Nanobody design against the Doc toxin

The target is the bacterial Death on curing protein, the Doc toxin: MKVIYTEQSLDSLEESLHFLIEEQELPLEKVLAIKTQLLDRADSLVTYSKTGQIEEYLEHLDKEHRRLIEGYFKIIYRIEGELIYITDFFDTRQNPEKMKG

The starting binder is a nanobody, numbered sequentially along its chain: EVQLVESGGGVVQPGRSLRLSCAASGFTFSIYSMHWVRQAPGKGLEWIGNIDYRGNTNYNPSLKSLVTISRDDSTNTLYLQMNSLRAEDTAIYYCARSLLLSSKYAGTIDLLDYWGKGTLVTVSS

Predicted starting complex, target first:
Amino acid sequence: MKVIYTEQSLDSLEESLHFLIEEQELPLEKVLAIKTQLLDRADSLVTYSKTGQIEEYLEHLDKEHRRLIEGYFKIIYRIEGELIYITDFFDTRQNPEKMKG
Amino acid sequence: EVQLVESGGGVVQPGRSLRLSCAASGFTFSIYSMHWVRQAPGKGLEWIGNIDYRGNTNYNPSLKSLVTISRDDSTNTLYLQMNSLRAEDTAIYYCARSLLLSSKYAGTIDLLDYWGKGTLVTVSS
């Protein structure tokens, strides 16, 4: 199994980290820890690819999107053969309709 | 563990060009913004520029005509091309990894979480 980070997922992560620094004014060290935890959790999917539950908000896409929960974030992914596509790092404090598959 | 190893430094004559390399390991290189920073003898750290995961570059305005940053994600290698070297370019050159990918924070050295040990470039006749 191999984890592939889509550009969409990296853009979402960057926007969320910016928000934590700029708007919520979190200490930089905490923001670094949050990023590291999210990336480590997503990388663990190479071993435990089916550990995430089906993400109900994305069922309309009909691609069996799954989610892991890490802090306030959902890590959204789907499995295609031996590839695991990370499609979003979604801050759950946002409107769920912004979640991307 | 995260490792960044710079190479390509040495003694070069003024006016010459030099390419520095940074070998990265222990992390997914292709998704990180990577930076070059230098420190001249007796001076503070000077941010040179970055390259993000999309391949977009940003440069310190005072250096932008002299440097080019590139990356090869297939070999996990960051490059710094320097042209028309001068004595004031004598410095230790560091490769570093950023927490953030945005060019808005490109010049903020505090966001660089892992650094190499540096490679010395001496520009001398």
């Amino acid at each position: 199994m191999k984890v592939i980070y889509t550009e969409q997922s990296l853009d979402s992560l960057e926007e969320s980290l910016h928000f934590l620094i700029e708007e919520q004014e979190l200490p930089l060290e905490k923001v670094l820890a949050i990023k590291t935890q999210l990336l480590d959790r997503a990388d663990s999917l190479v071993t435990y690819s089916k550990t995430g539950q089906i993400e109900e908000y994305l069922e309309h896409l009909d691609k069996e999107h799954r989610r892991l929960i890490e802090g306030y974030f959902k890590i959204i992914y789907r499995i295609e053969g031996e590839l695991i596509y990370i499609t979003d790092f979604f801050d759950t404090r946002q409107n769920p309709e912004k979640m991307k598959g | 563990e995260v490792q960044l190893v710079e190479s390509g430094g040495g003694v070069v004559q003024p006016g010459r060009s030099l390419r520095l390399s940074c070998a990265a390991s222990g992390f997914t290189f292709s998704i990180y913004s990577m930076h070059w920073v230098r420190q001249a003898p007796g001076k503070g750290l000077e941010w040179i520029g970055n390259i993000d995961y999309r391949g977009n570059t940003n440069y310190n305005p005072s250096l932008k005509s002299l440097v080019t940053i590139s990356r090869d994600d297939s070999t996990n290698t960051l490059y710094l091309q320097m042209n028309s070297l001068r004595a004031e370019d004598t410095a230790i050159y560091y490769c570093a990894r950023s927490l953030l990918l945005s060019s808005k924070y490109a010049g903020t050295i505090d966001l660089l979480d892992y650094w190499g040990k540096g490679t010395l470039v001496t520009v001398s006749s």

Nothing here comes from measurement; every structure and every effect on binding is predicted.

1. Does Leu100→Tyr, in the binder's CDR3 loop, hurt predicted binding? The starting design cannot be placed reliably on Doc, so what the leucine touches is unknown. No, predicted binding is essentially unchanged. The variant's placement is uncertain too, though the result suggests that this position tolerates an aromatic ring. The starting design remains the running best.

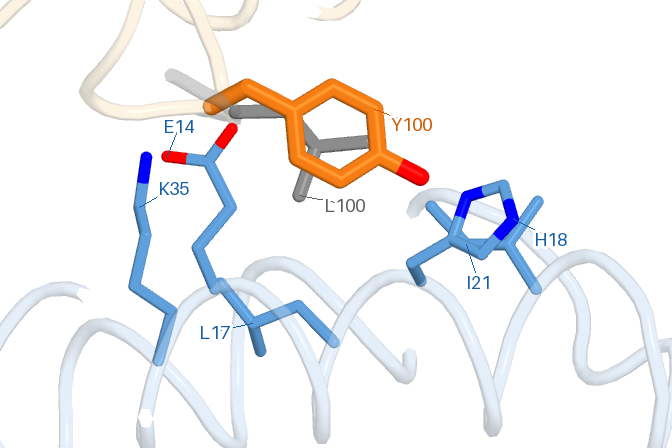
Leu100→Tyr is shown with the old side chain in gray, the new one in orange, and target Glu14, Leu17, His18, Ile21 and Lys35 in blue. Dashes in these pictures mark polar contacts in a single prediction; the text counts only contacts that most of the models share.

2. How does predicted binding shift, if at all, with Tyr53→Ile, at a CDR2 position whose contacts are unknown? It shifts downward, and the tyrosine stays. Isoleucine offers neither a flat ring nor a hydroxyl group, and either loss could matter, but there is no dependable structure to decide between them.

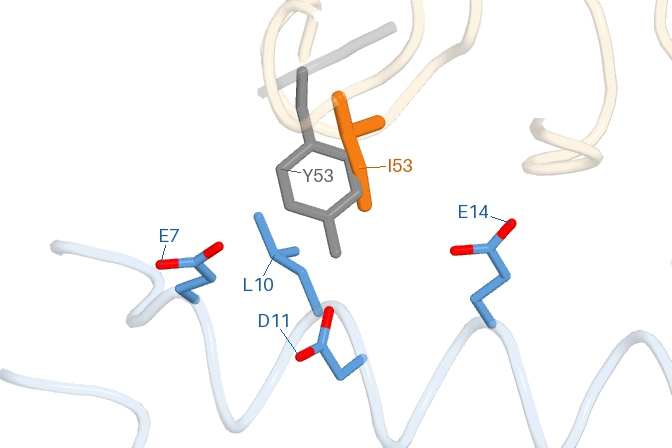
Tyr53→Ile is shown with target Glu7, Leu10, Asp11 and Glu14.

3. Is Ile31→Asn, in CDR1, expected to give the target a stronger partner than the running best? The isoleucine's contacts are likewise undefined. No, a weaker partner is predicted, and the replacement is dropped. The complex remains uncertain, so it is only an inference that this position prefers a hydrophobic side chain to a polar amide.

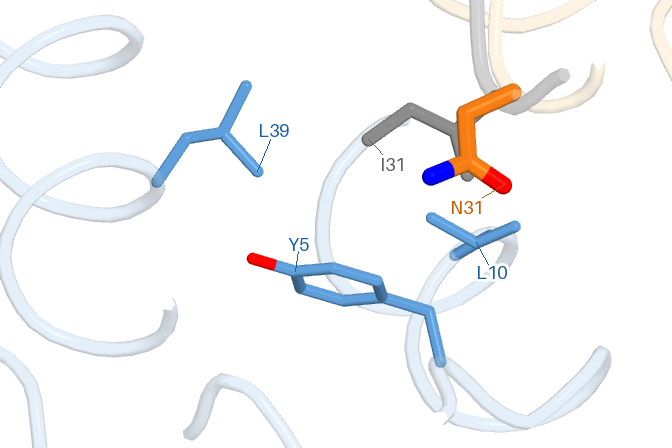
Ile31→Asn appears beside target Tyr5, Leu10 and Leu39.

4. Does Leu100→Asn, back at the CDR3 leucine with unknown partners, hurt modelled binding? Yes, it hurts binding in the prediction, so Leu100 is kept. No trustworthy arrangement of the two proteins emerges. Since tyrosine is tolerated here, the likely trouble is that asparagine supplies too little nonpolar surface.

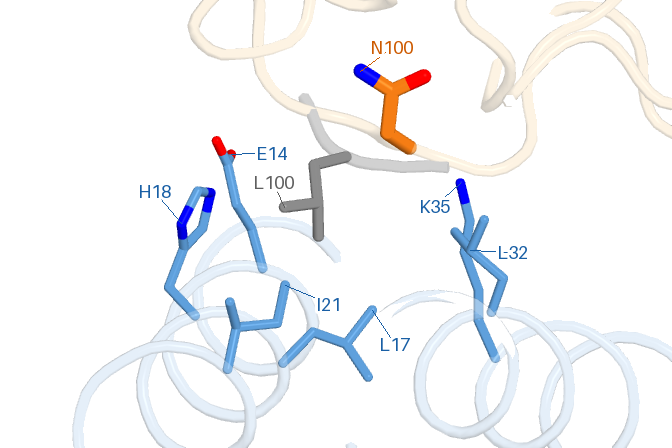
Leu100→Asn is drawn with target Glu14, Leu17, His18, Ile21, Leu32 and Lys35.

5. Which way, if any, does computed binding move when the same residue undergoes Leu100→Ala? It moves downward, and the starting design stands. Contacts again cannot be assigned. Alanine is nonpolar but has only a methyl group, which suggests that position 100 needs bulk as well as hydrophobic character.

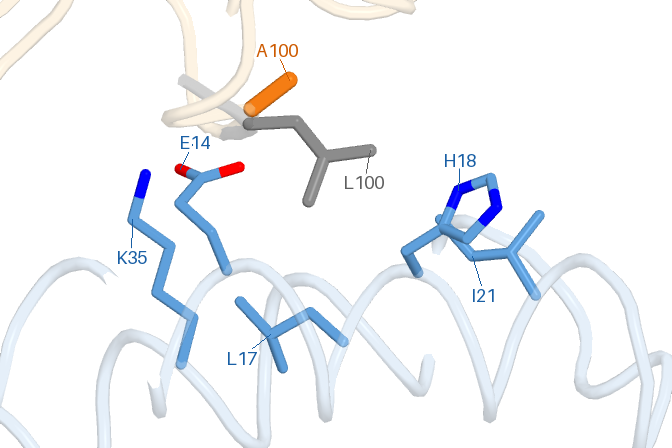
Leu100→Ala is shown among target Glu14, Leu17, His18, Ile21 and Lys35.

6. Does Tyr32→Arg, replacing a CDR1 ring with no established contacts, give Doc a stronger predicted partner? No, a weaker one, and it is set aside. The variant has no reliable placement to explain this, although a long, positively charged side chain may be a poor match for its surroundings.

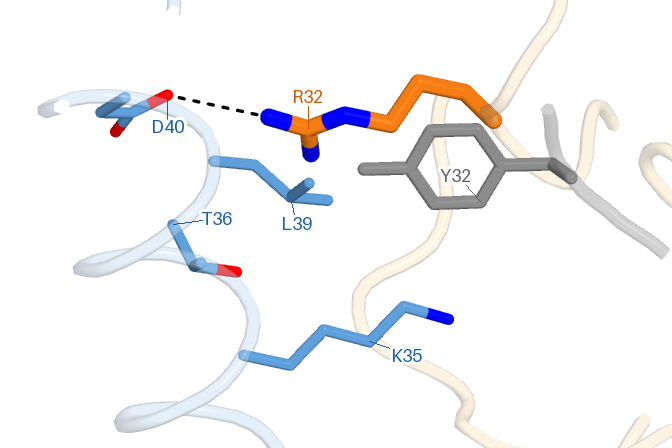
Tyr32→Arg appears with target Lys35, Thr36, Leu39 and Asp40.

7. Does Lys104→Arg, at a CDR3 lysine whose partners are unknown, hurt predicted binding? No, it helps, and this variant becomes the running best. The binder now takes up a well-defined position, with Arg104 forming a salt bridge to target Glu15 and both resting against and hydrogen bonding to target His18. Because the charge is unchanged, the benefit probably comes from arginine's longer reach and its flat guanidinium group, which can donate hydrogen bonds in several directions.

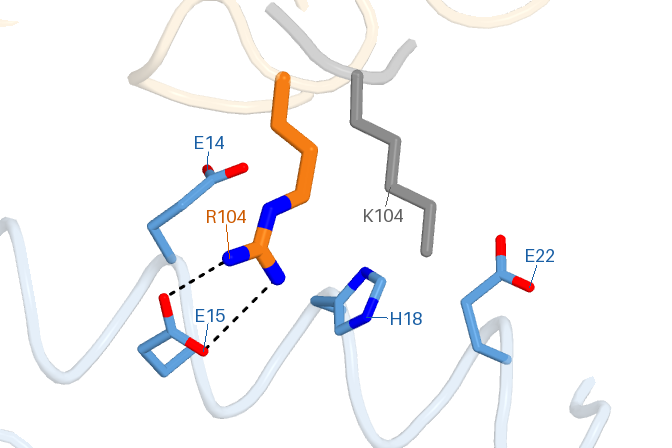
Lys104→Arg is shown with target Glu14, Glu15, His18 and Glu22.

8. In the running best, Tyr105 of CDR3 lies against target His18 and Ile21 and hydrogen bonds to the histidine. How does predicted binding shift, if at all, with Tyr105→Phe? It shifts downward, and the binder's placement becomes uncertain. Phenylalanine lacks only the hydroxyl group, so the hydrogen bond to His18 is the likely loss. Tyr105 is retained.

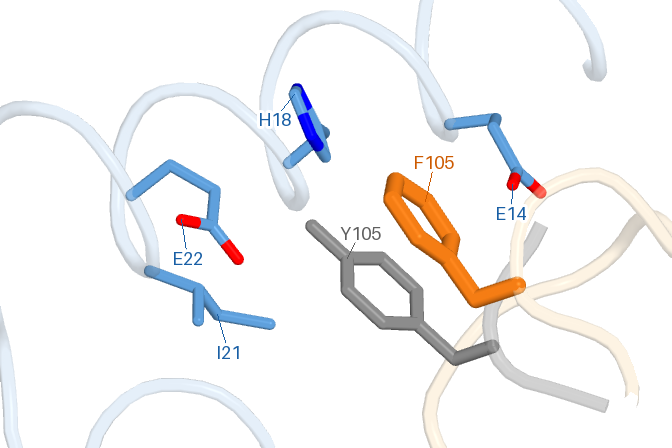
Tyr105→Phe is drawn beside target Glu14, His18, Ile21 and Glu22.

9. The binder's Tyr32 now rests against target Lys35. Is Tyr32→Val expected to make a stronger partner than the running best? No, a weaker one is predicted, and it is not carried forward. The complex can no longer be modelled with confidence. A short, branched valine may give up the ring's contact with the lysine while offering nothing to its charged tip.

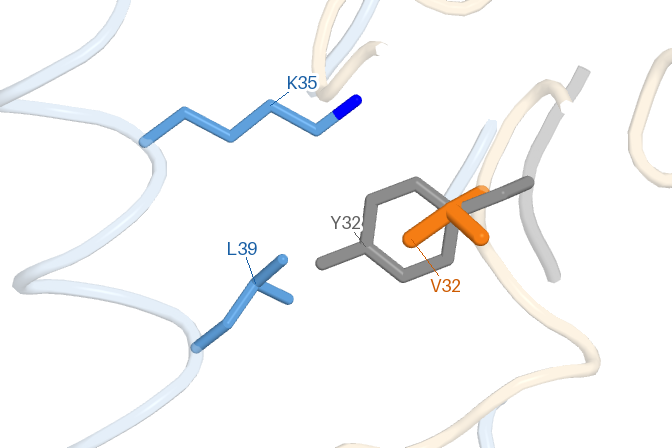
Tyr32→Val appears next to target Lys35 and Leu39.

10. Ser102 in CDR3 touches target Glu14 and hydrogen bonds to it through both backbone and side chain. Does Ser102→His hurt computed binding? Yes, it does, and the variant has no dependable position on Doc. A small hydroxyl can share a carboxylate with the neighbouring backbone, a close arrangement that the larger imidazole ring probably disrupts. The serine stays.

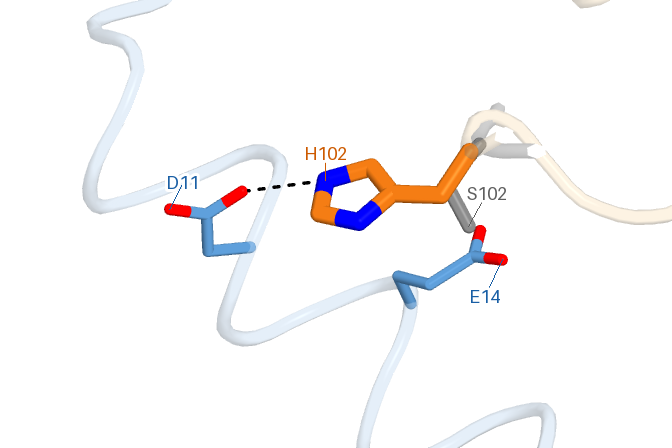
Ser102→His is shown with target Asp11 and Glu14.

11. Asp113, late in CDR3, only grazes target Leu32 and Lys35. What happens to predicted binding with Asp113→Trp? It shifts downward, so the aspartate is kept. With the variant's placement unresolved, the cause is open: the indole may be too bulky, or the negative charge may be useful near Lys35. A light contact does not necessarily mean there is room to fill.

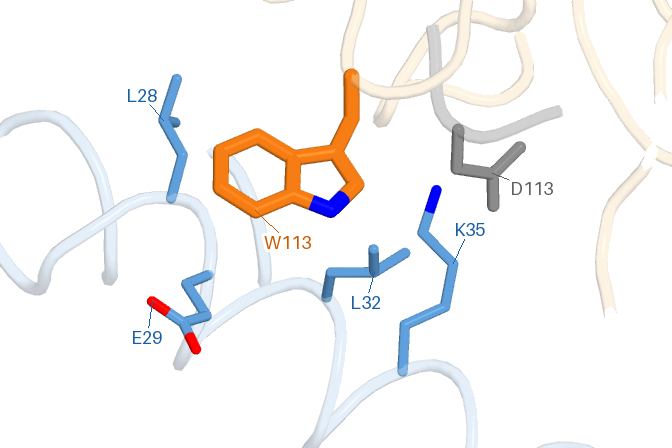
Asp113→Trp is drawn with target Leu28, Glu29, Leu32 and Lys35.

12. Leu99 in CDR3 leans on target Leu32 and Lys35, and its backbone hydrogen bonds to that lysine. Does Leu99→Phe give the target a stronger predicted partner? No, a weaker one, and Leu99 remains. The model no longer settles on a clear complex. Both side chains are hydrophobic, so the likely problem is shape, with a rigid ring fitting poorly where leucine sits.

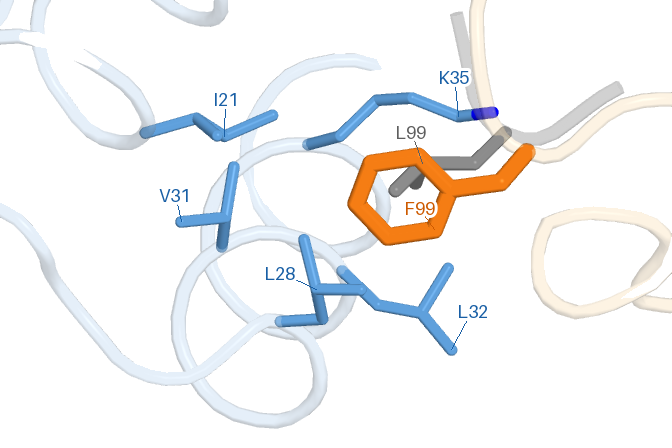
Leu99→Phe appears among target Ile21, Leu28, Val31, Leu32 and Lys35.

13. Does Tyr32→Asn, removing the CDR1 ring that lies against target Lys35, hurt predicted binding? No, it helps greatly, and Asn32 joins Arg104 in the running best. The new amide hydrogen bonds to Lys35. Elsewhere, binder Thr28 gains a hydrogen bond to target Asp43, binder Leu99 reaches target Val31, and binder Leu100 meets target Glu14. A compact hydrogen bond acceptor seems to suit the lysine and let the loops settle more closely. Small size alone is an unlikely explanation, given the result with valine.

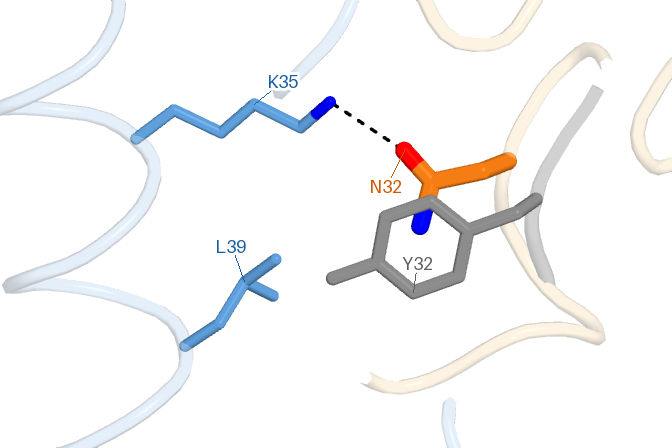
Tyr32→Asn is shown beside target Lys35 and Leu39.

14. Ile31 in CDR1 nestles against target Tyr5, Leu10 and Leu39. How does modelled binding shift, if at all, with Ile31→Trp? It shifts sharply downward, and the replacement is discarded. The variant cannot be positioned with any certainty. This hydrophobic patch, where a strand meets helical residues, probably has too little room for tryptophan's double ring.

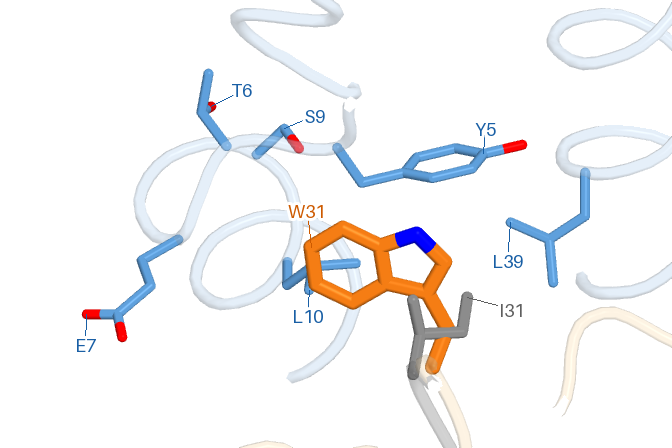
Ile31→Trp is laid onto the earlier design's pose, with target Tyr5, Thr6, Glu7, Ser9, Leu10 and Leu39.

15. The binder's Asn32 hydrogen bonds to target Lys35. Is Asn32→Leu expected to give Doc a stronger partner than the running best? No, a far weaker one is predicted, with no reliable placement. Leucine is close to asparagine in size and branching, but its side chain cannot accept a hydrogen bond, which supports the idea that the amide matters here. Asn32 stays.

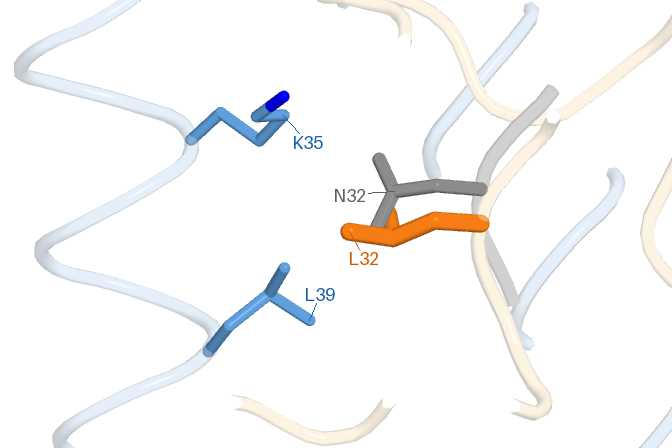
Asn32→Leu is drawn with target Lys35 and Leu39.

16. Does Ile31→Leu, at the binder residue touching target Tyr5, Leu10 and Leu39, hurt predicted binding? Yes, it hurts badly, and Ile31 is kept. Leucine still meets Tyr5 and Leu10 but misses Leu39. The hydrogen bond from binder Thr28 to target Asp43 also disappears, and binder Arg97 is no longer close to the like-charged target Lys35. Moving the branch point by one carbon apparently spoils the fit and alters how the binder sits.

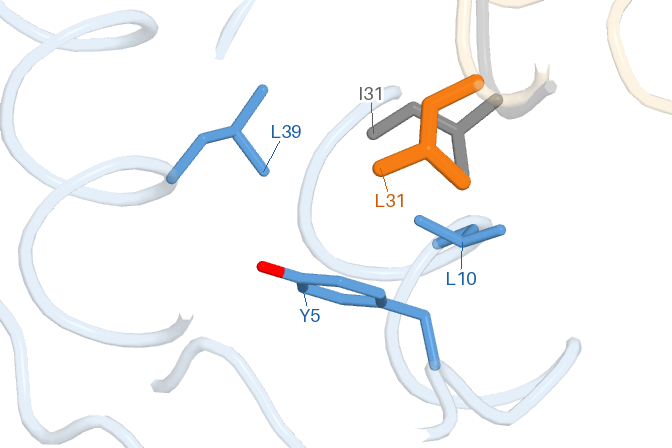
Ile31→Leu appears with target Tyr5, Leu10 and Leu39.

17. The binder's Leu100 now lies along a target helix, touching Glu14, Leu17 and Ile21. Which way, if any, does computed binding move with Leu100→Phe? It hardly moves, so the running best is unchanged. The ring keeps those partners and adds target His18, while binder Ser102 gains a backbone hydrogen bond to Glu14. However, binder Tyr105 no longer rests against His18, and binder Leu111 loses touch with target Leu28. The gains and losses plausibly cancel, in line with the earlier tolerance of tyrosine.

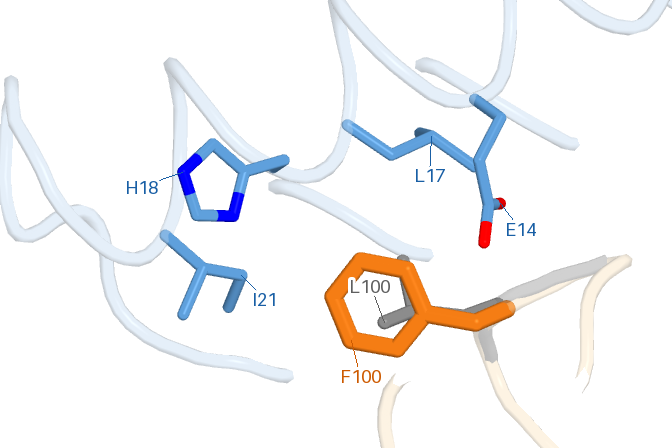
Leu100→Phe is shown alongside target Glu14, Leu17, His18 and Ile21.

18. The binder's Leu99 sits among target Leu28, Val31 and Leu32, with its backbone hydrogen bonded to target Lys35. Does Leu99→Gln make a stronger predicted partner? No, a much weaker one, and the leucine is retained. Glutamine keeps the backbone bond but touches only Leu32 of that cluster. Binder Thr28 and Asn32 lose their hydrogen bonds to target Asp43 and Lys35, and binder Arg97 moves away from that lysine. A new hydrogen bond from binder Tyr53 to the backbone of target Asp11, and contact between binder Leu100 and target Leu32, do not compensate. A polar amide is probably a poor anchor in this greasy patch.

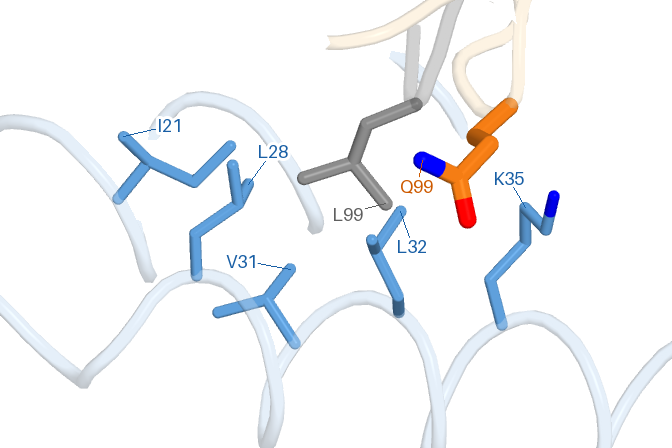
Leu99→Gln is drawn among target Ile21, Leu28, Val31, Leu32 and Lys35.

19. Leu101 in CDR3 contacts target Leu10 and Leu13, and its backbone hydrogen bonds to target Glu14. Does Leu101→Phe hurt predicted binding? No, it helps, and the replacement is carried forward. Phe101 preserves those interactions and also presses against Glu14 and target Lys35. Binder Tyr53 gains contact with target Glu7, and binder Ser102 trades its packing against Glu14 for a backbone hydrogen bond. Binder Thr28 loses its bond to target Asp43, and binder Leu100 parts from target Ile21. The larger ring likely fills the space between the helices well enough to outweigh these losses.

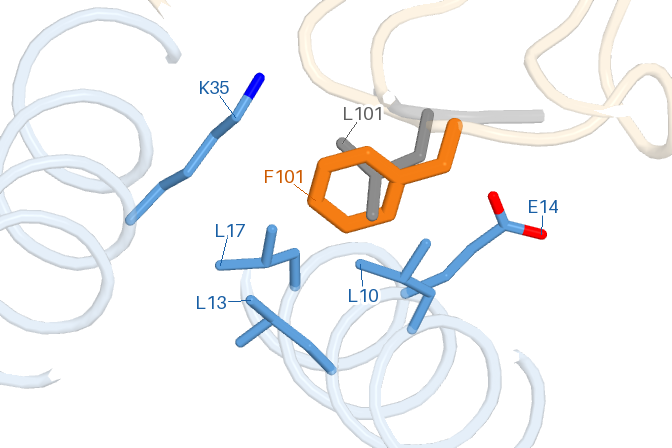
Leu101→Phe appears with target Leu10, Leu13, Glu14, Leu17 and Lys35.

The best design overall is Tyr32→Asn + Leu101→Phe + Lys104→Arg, which has a confidently modelled interface and is predicted to bind far better than the start. Its sequence is: EVQLVESGGGVVQPGRSLRLSCAASGFTFSINSMHWVRQAPGKGLEWIGNIDYRGNTNYNPSLKSLVTISRDDSTNTLYLQMNSLRAEDTAIYYCARSLLFSSRYAGTIDLLDYWGKGTLVTVSS

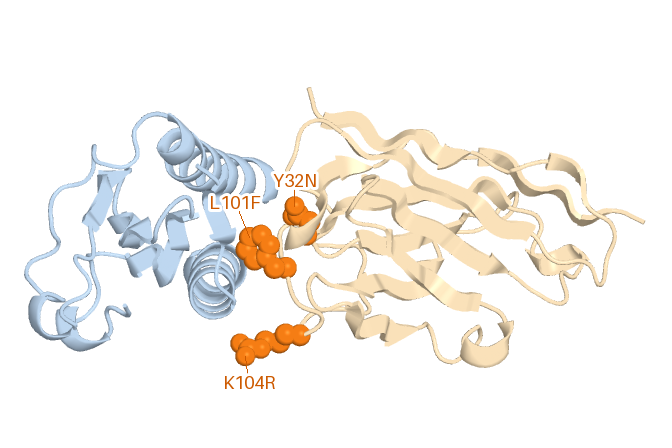
The whole final complex is shown with the target in pale blue, the binder in pale orange, and the side chains that differ from the start as orange spheres.

On this largely helical face of Doc, the predictions favor hydrophobic side chains of particular shapes. Binder position 31 does best with isoleucine against target Tyr5, Leu10 and Leu39. Position 99 prefers leucine against target Leu28, Val31 and Leu32, while position 101 benefits from phenylalanine reaching from target Leu10 and Leu13 to Lys35. Position 100 is more forgiving, accepting leucine or an aromatic ring.

Around these anchors, the predictions favor well-matched polar groups: binder Asn32 for target Lys35, Ser102 for target Glu14, and Tyr105 for target His18. The CDR3 backbone adds hydrogen bonds to Lys35 from positions 98 and 99, and to Glu14 from positions 101 and 102. In CDR2, Tyr53 lies against target Glu7 and Leu10, and Arg54, which no step tests, forms salt bridges with target Glu7 and Asp11. Arginine is favored over lysine at binder position 104, although its contacts with target Glu15 and His18 do not appear in the final interface, leaving its role there unclear.

The predictions argue against enlarging binder positions 31, 99, 102 or 113 with rings, putting amides at 31, 99 or 100, and shrinking 100 to alanine. They also disfavor valine, leucine or arginine at 32, isoleucine at 53, and loss of the hydroxyl at 105. Even a conservative replacement deserves checking, since leucine in place of Ile31 carries a large predicted cost.